Designing a minibinder against a Polaribacter lipocalin-like protein

A glutamate stands out among the greasy side chains of one exposed strand in the target, a lipocalin-like domain-containing protein from Polaribacter. All structures here were computed, and whether each change helped or hurt binding was predicted, never measured.

Target sequence: MKTVKFIMVLLVAFSLFNCNSNNEERPIFVLSKSNLVGIHEIESFILDTKTTTEVSGFPVVINSNSVGNLFQVELIFNADDTYSLKGEYAVTTTITSAGSQPVVNEEILIVNESGTFSVNNTENTISFISPEAEFLTGTLTVSGLSEEKLSLLQTVEETISLRNTLIEADLKISFLRKE

Starting binder: MRRYRRRRRRRFREWLEFNAELFKEVLEREAKKNPRLRGNKGEIEEVAEELAKFFKRMFGEFERR

Modelled complex:
């Protein structure tokens, strides 16, 4: 009786310690270099920006939305801590401001970069270092991870004193594992 | 006005620079519609240059250099 009560109290206390700082679940598929190794294809690319500035003391707000389509891009993570990103995709960019007709631009983006990657599973980030510094270079937050899908997010805000300029950007990229 | 007919192939860096030109075009249109913004081409150019620098920093260009 008392031994069973002791065990029950220990289990409850152990759960309270975990709940007190981290009511966390251990996901089956954790962020690690080995779990990333393989071939991934871009599934989605969305870049949203908002620029607030002043021209002759008058405020101006410009929004842009860039959406990828027709993806033929592979991201490969290698066991030697290298990566490559290669291919092309279409991007439609729509730029709007109050009272103006939107500007629409359609282009084919060519991506060809390689470098090293590192994982920080405490911060839930992947860092990419590449001499080409093209597409993924920098640190991105993992917003979703499973055996099949990798979702990356970057949110940046920068204030520039020139003309009271505020620039906000939100980048979302997702990949589906090919192998 | 039919900019979407141009199917240019660009590297990502070149596309970022081109986006700053598109922002400049939008700013110039706003300036034409608002008489309070007249004579502001130099200001628009300055903002476009800062946007181009921001896009380079956003994608890690600074850390490479």
């Amino acid at each position: 009786m008392k031994t069973v009560k002791f065990i029950m109290v220990l289990l409850v206390a152990f759960s309270l310690f975990n709940c007190n700082s981290n009511n966390e679940e251990r996901p089956i598929f954790v962020l690690s270099k080995s779990n990333l190794v393989g071939i991934h294809e871009i599934e989605s690319f969305i870049l949203d920006t908002k620029t607030t500035t002043e021209v002759s003391g008058f405020p101006v707000v410009i929004n842009s939305n860039s959406v990828g389509n027709l993806f033929q891009v592979e991201l490969i993570f290698n066991a030697d801590d290298t990566y490559s990103l290669k291919g092309e995709y279409a991007v439609t960019t729509t730029i709007t401001s109050a009272g103006s007709q939107p500007v629409v631009n359609e282009e084919i983006l060519i991506v060809n970069e390689s470098g090293t990657f590192s994982v920080n599973n405490t911060e839930n980030t992947i860092s990419f270092i590449s001499p080409e510094a093209e597409f993924l270079t920098g640190t991105l937050t993992v917003s979703g991870l499973s055996e099949e899908k990798l979702s990356l997010l970057q949110t940046v805000e920068e204030t520039i004193s020139l003309r009271n300029t505020l620039i906000e950007a939100d980048l979302k990229i997702s990949f589906l594992r090919k192998e | 006005m039919r900019r979407y007919r141009r199917r240019r192939r660009r590297r990502f860096r070149e596309w970022l620079e081109f986006n700053a030109e598109l922002f400049k075009e939008v700013l110039e249109r706003e300036a034409k519609k608002n008489p309070r913004l007249r004579g502001n081409k130099g200001e628009i150019e300055e903002v476009a240059e800062e946007l181009a620098k921001f896009f380079k920093r956003m994608f890690g260009e600074f850390e490479r250099r």

That glutamate, target Glu107, formed a salt bridge with binder Arg10, whose backbone paired with target Ile108 and Ile110. Two binder helices covered the neighboring sheet. Each round introduced mutations into the template, the best binder so far, and was judged against it.

Round 1 put valine in place of Arg2, histidine in place of Phe18 and arginine in place of Lys53. Only Phe18 had steady contacts, with target Asn105 and Glu107. The set was predicted to be neutral and was dropped. His18 hydrogen-bonded to target Glu107, perhaps offsetting the lost packing.

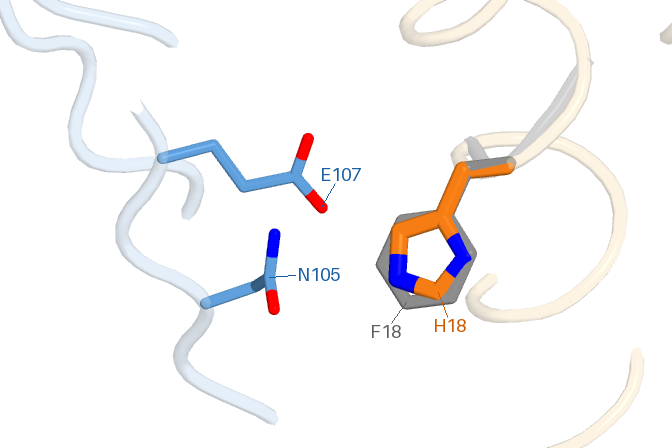
Histidine in place of Phe18 near target Asn105 and Glu107, with the old side chain gray, the new orange and target residues blue. Throughout, dashed lines are the polar contacts of just the one model drawn; only those that persist from model to model count as bonds in the text.

Round 2 tried phenylalanine in place of Tyr4 and glutamine in place of Arg38, loop residues without steady target contacts. Predicted affinity hardly moved, and the template stayed. Neither replacement engaged the target.

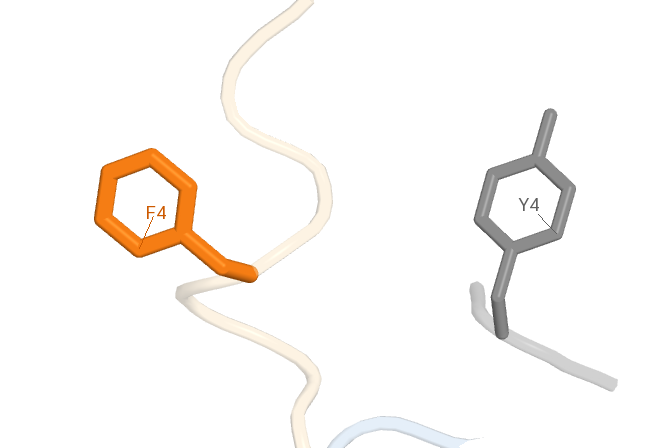
Phenylalanine in place of Tyr4, with the old binder overlaid on the new pose and no target residue near enough to draw.

Round 3 placed isoleucine in place of Phe12, which lay against target Phe45, Leu109 and Phe135, and serine in place of Phe59, which touched target Leu171. The pair was predicted to be neutral and was left behind. Ile12 met target Leu109, Val111 and Phe135, apparently keeping that patch covered, while Ser59 only grazed the surface.

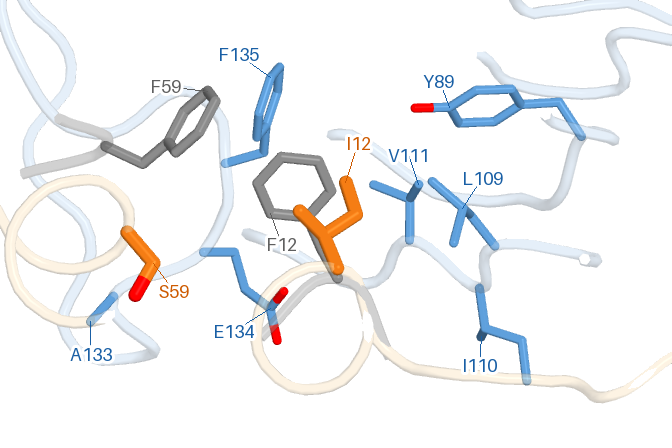
Isoleucine in place of Phe12 and serine in place of Phe59, with target residues including Leu109, Val111 and Phe135.

Round 4 combined phenylalanine in place of Arg9, arginine in place of Phe12 and tyrosine in place of Arg36. Arg9 had salt-bridged target Glu88, Phe12 had covered its hydrophobic patch, and Arg36 had touched target Phe58. The variant underperformed in silico and was discarded. It could not be placed reliably, but losing a salt bridge and putting charge into a greasy patch were plausible costs.

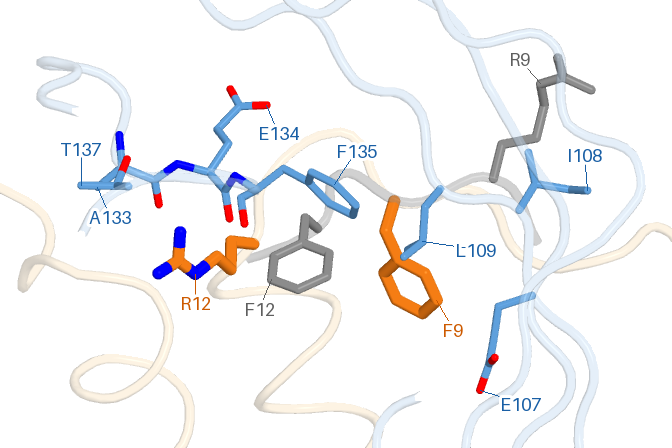
Arginine in place of Phe12 and phenylalanine in place of Arg9, with target residues including Ile108, Leu109 and Phe135.

Round 5 brought tyrosine in place of Arg7, which skimmed target Glu106, and histidine in place of Phe55, which rested on target Thr49. Predicted binding was essentially unchanged, as was the template. Tyr7 lay across target Ala90 and Ile108 and hydrogen-bonded to Glu106, while His55 scarcely reached Thr49, so gain and loss may have canceled.

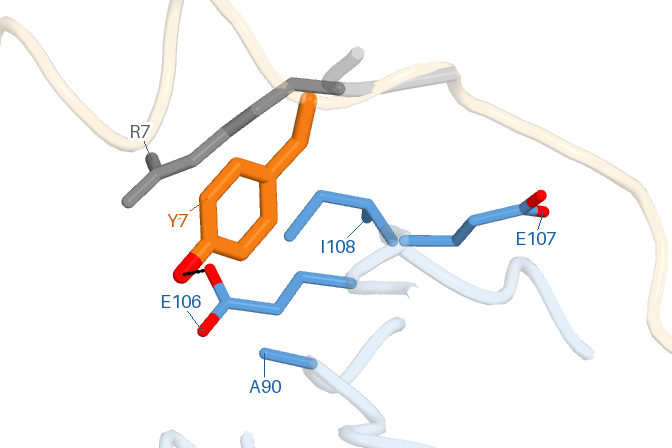
Tyrosine in place of Arg7, with target Ala90, Glu106, Glu107 and Ile108.

Round 6 used asparagine in place of Arg8, glutamine in place of Trp15 and leucine in place of Asn40. Arg8 had paired backbones with target Ile108, and Asn40 had touched target Val55. Trp15 had spanned target Leu47, Ser66, Val91, Glu107 and Leu109. The set was predicted to impair binding severely and was rejected. No dependable pose emerged, but the likeliest cause was that polar glutamine could not replace the broad indole ring.

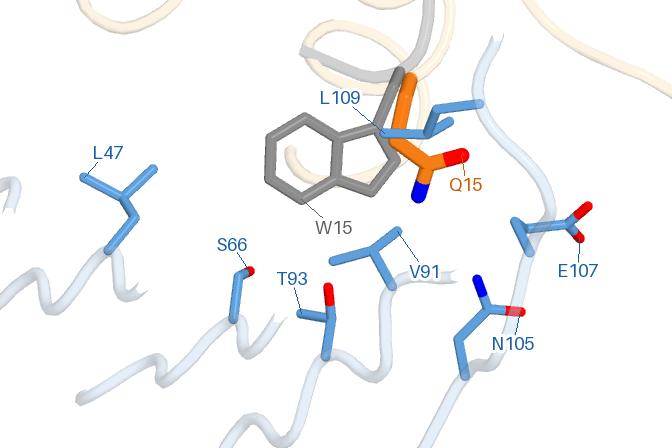
Glutamine in place of Trp15, with target residues including Leu47, Val91, Glu107 and Leu109.

Round 7 set serine in place of Arg9, tyrosine in place of Asn40 and isoleucine in place of Met58. Arg9 and Asn40 had met target Glu88 and Val55 respectively, and Met58 had reached target Leu47, Val156 and Ala169. Predicted affinity decreased, so the template stood. Ser9 lost the salt bridge, and shorter, branched Ile58 lost target Leu47 and Ala169. These losses probably outweighed a new hydrogen bond from Tyr40 to target Ser56.

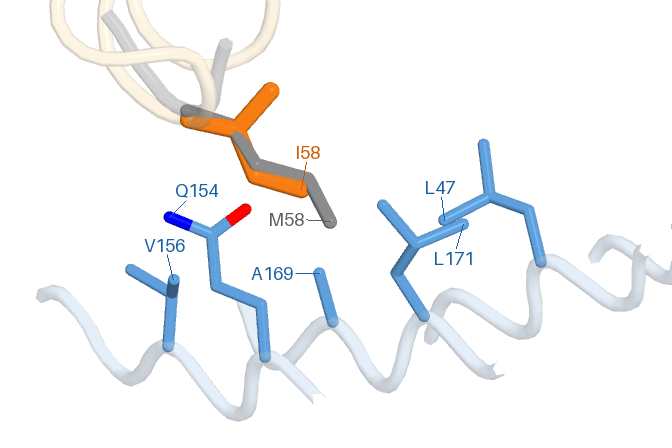
Isoleucine in place of Met58, with target Leu47, Gln154, Val156, Ala169 and Leu171.

Round 8 tested tryptophan in place of Phe12, beside target Phe45 and Phe135, and valine in place of Leu22, beside target Ile95 and Asn105. The pair was predicted to be neutral and was not kept. Trp12 retained the old contacts and added target Glu134, while Val22 met target Ile95 and Val103. Both positions seemed to accept hydrophobic groups of varying size.

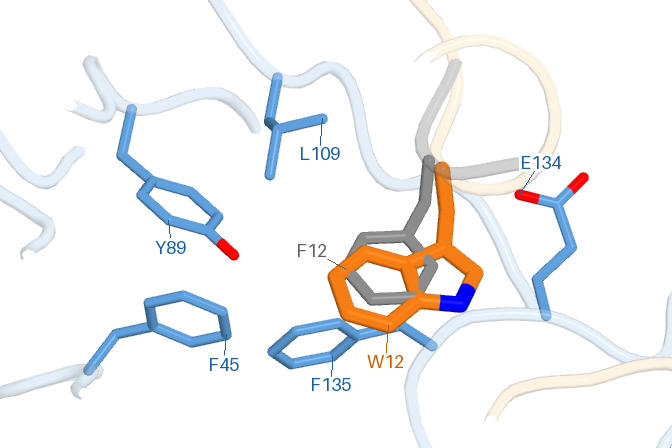
Tryptophan in place of Phe12, with target Phe45, Tyr89, Leu109, Glu134 and Phe135.

Round 9 put glycine in place of Arg8, asparagine in place of Arg11 and isoleucine in place of Leu22. These had engaged the target at the Ile108 backbone, Glu134, and Ile95 and Asn105, respectively. The variant matched the template in silico without displacing it. Gly8 kept the backbone hydrogen bond, which needs no side chain, and Ile22 met target Ile95 and Val103. Asn11 lost the salt bridge, apparently at little cost.

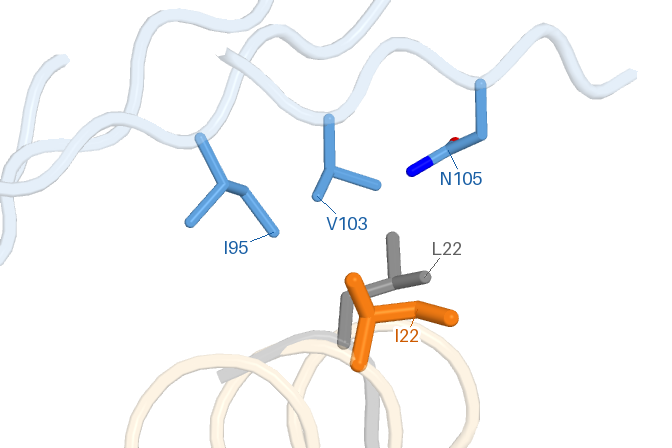
Isoleucine in place of Leu22, with target Ile95, Val103 and Asn105.

Round 10 tried phenylalanine in place of Met1 and threonine in place of Arg64, neither in steady contact with the target. Predicted affinity held level, and the template remained. Both ends of the binder stayed disengaged.

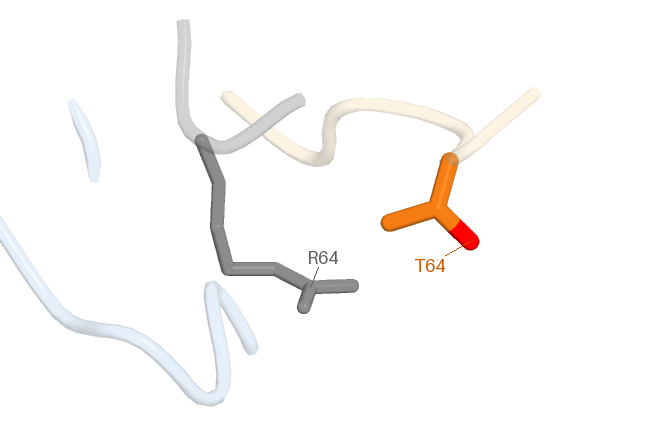
Threonine in place of Arg64, with the old binder overlaid on the new pose and no target residue within drawing range.

Round 11 introduced leucine in place of Tyr4, valine in place of Leu22 and tyrosine in place of Phe23. Tyr4 had no steady partner, Leu22 had touched target Ile95 and Asn105, and Phe23 had covered target Thr51, Ile62, Ser64 and Ile95. The combination was predicted to be neutral and was set aside. Leu4 found target Leu70 and Ile108, Val22 again met Ile95 and Val103, and Tyr23 lost only Thr51, suggesting a roughly even exchange.

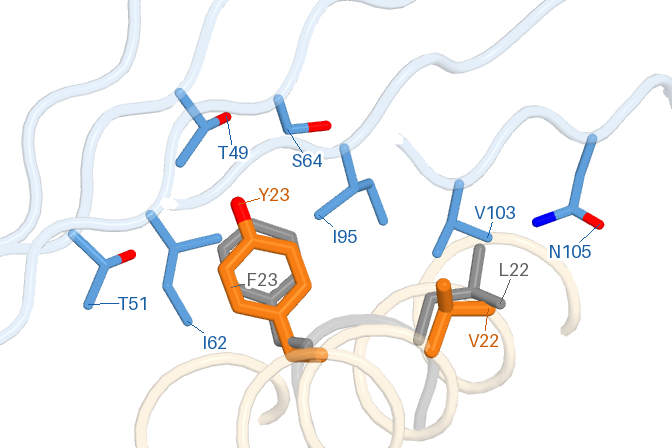
Tyrosine in place of Phe23 and valine in place of Leu22, with target residues including Ile62, Ser64, Ile95 and Val103.

Round 12 paired leucine in place of Phe23, with the contacts just described, and phenylalanine in place of Leu37, which touched target Val55 and Phe58. Together they were predicted to improve binding, and this became the template. Leu23 kept only target Ile95, and Phe37 only Val55, so their own contacts did not explain the gain. The binder may have settled differently, since its Glu30 and Ala31 now reached target Val60 and Val55.

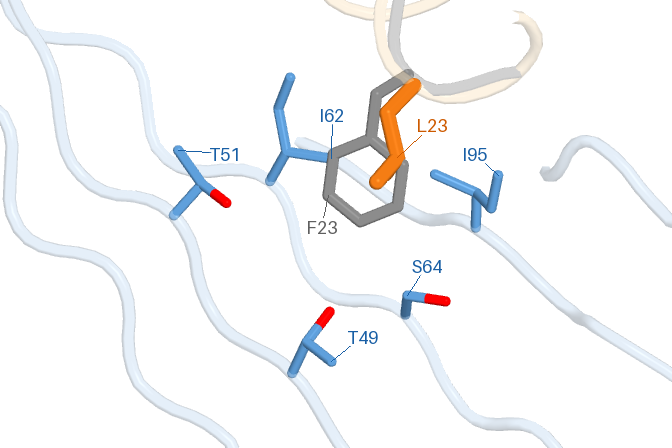
Leucine in place of Phe23, with target Thr49, Thr51, Ile62, Ser64 and Ile95.

Round 13 put lysine in place of Arg9, the partner of target Glu88, and histidine in place of Trp15, which covered target Leu47, Val91 and Leu109. Predicted affinity decreased sharply, and both were discarded. The pose was too uncertain to interpret, but because lysine preserved the charge, suspicion fell mainly on the smaller, more polar ring.

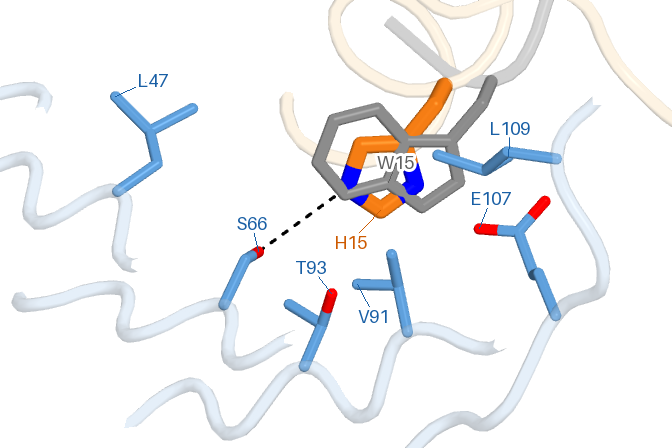
Histidine in place of Trp15, with target residues including Leu47, Ser66, Val91 and Leu109.

Round 14 again used histidine in place of Trp15, over the same patch, now with aspartate in place of Glu30, which touched target Val60 and hydrogen-bonded to Ser97 and Ser100. The variant badly underperformed in silico and was rejected. His15 hydrogen-bonded to target Glu107 but lost Leu47 and Ser66, while shorter Asp30 lost target Val60 and Ser100. Incomplete coverage at position 15 would fit every replacement tried there, though none was tested alone.

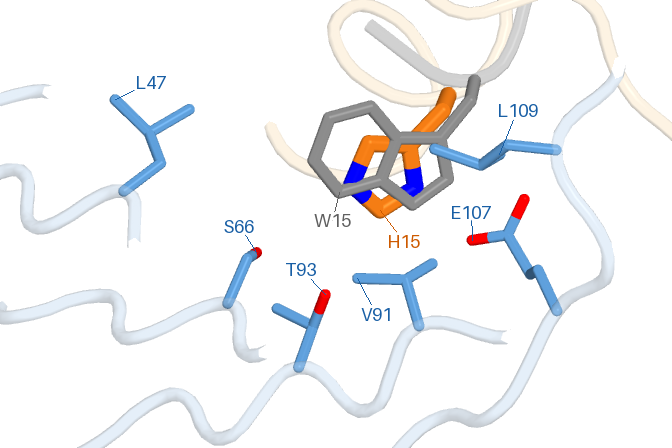
Histidine in place of Trp15, here in the Asp30 variant, with target residues including Leu47, Val91 and Glu107.

Round 15 tried phenylalanine in place of Leu27, which nestled against target Val60 and Ile62, and lysine in place of Arg57, which salt-bridged target Glu158. The pair was predicted to be strongly deleterious and was dropped. Phe27 kept the same partners, but Lys57 lost the bridge, and binder Ala31 left target Val55. The missing bridge, crowding by the larger ring, or both could have been responsible.

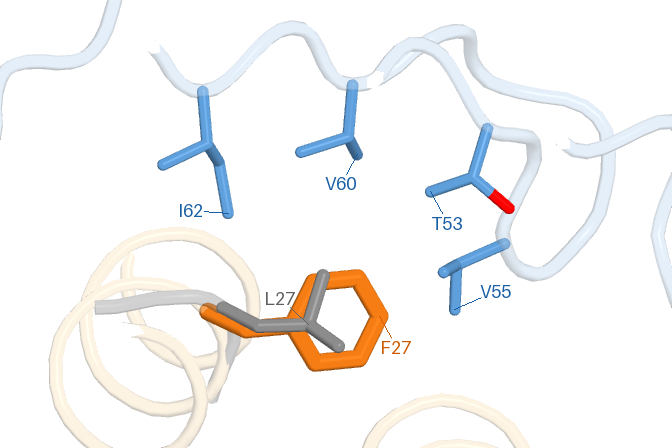
Phenylalanine in place of Leu27, with target Thr53, Val55, Val60 and Ile62.

Round 16 combined isoleucine in place of Tyr4, isoleucine in place of Asn19 and phenylalanine in place of Leu23. Tyr4 had no steady contact, Asn19 had brushed target Ser64, Ser66 and Thr93, and Leu23 had touched target Ile95. The set was predicted to boost binding and became the template. Ile4 remained free, Ile19 sat against target Thr93, and Phe23 regained target Thr51 and Ile62. Binder Trp15 also reached target Phe45. Fuller hydrophobic coverage probably helped, though no single mutation could be credited.

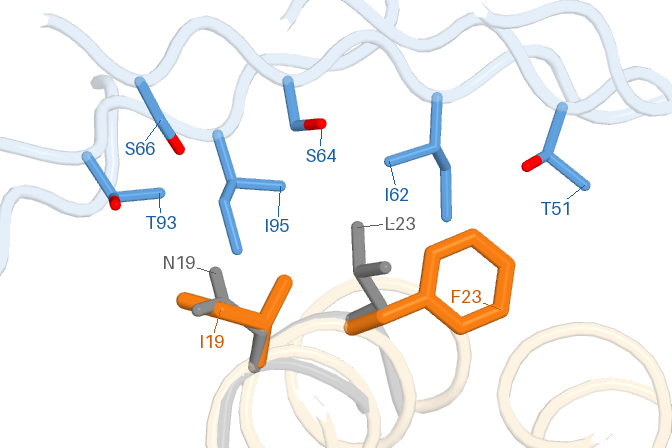
Phenylalanine in place of Leu23 and isoleucine in place of Asn19, with target residues including Thr51, Ile62 and Thr93.

This was the best design overall, and it far outperformed the start in silico, with a confidently predicted interface. It carried Ile4, Ile19 and Phe37, position 23 having returned to phenylalanine.

Final binder: MRRIRRRRRRRFREWLEFIAELFKEVLEREAKKNPRFRGNKGEIEEVAEELAKFFKRMFGEFERR

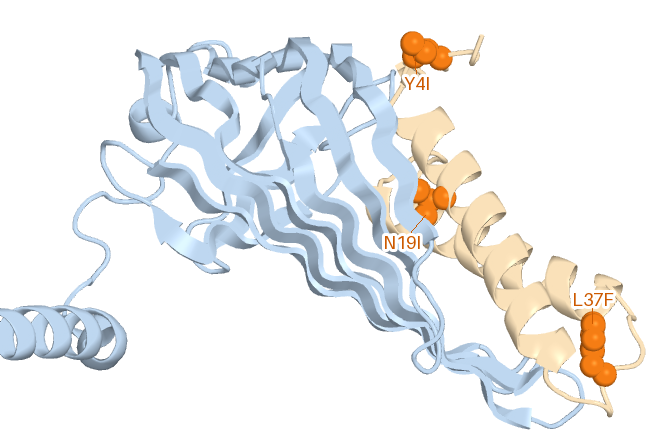
The final complex, with the target pale blue, the binder pale orange and side chains that differ from the start as orange spheres.

For this target, the predictions favor a short binder strand paired with target Ile108 and Ile110, followed by helices that cover the sheet with hydrophobic side chains. They favor tryptophan at binder position 15, over target Leu47, Val91 and Leu109, with nonpolar residues of adaptable size at 12 and 22. The best model also had isoleucine at 19, phenylalanine at 23 and 37, leucine at 27 and methionine at 58. Around this core, the predictions favor keeping binder Arg9, Arg10 and Arg57 opposite target Glu88, Glu107 and Glu158, and binder Glu30 within reach of target Ser97 and Ser100.

They argue against smaller polar residues at binder position 15, charge at 12, extra bulk at 27, shorter side chains at 30 and 58, and replacing Arg9 or Arg57, even with lysine. Each warning remains an inference, because these mutations always came with others.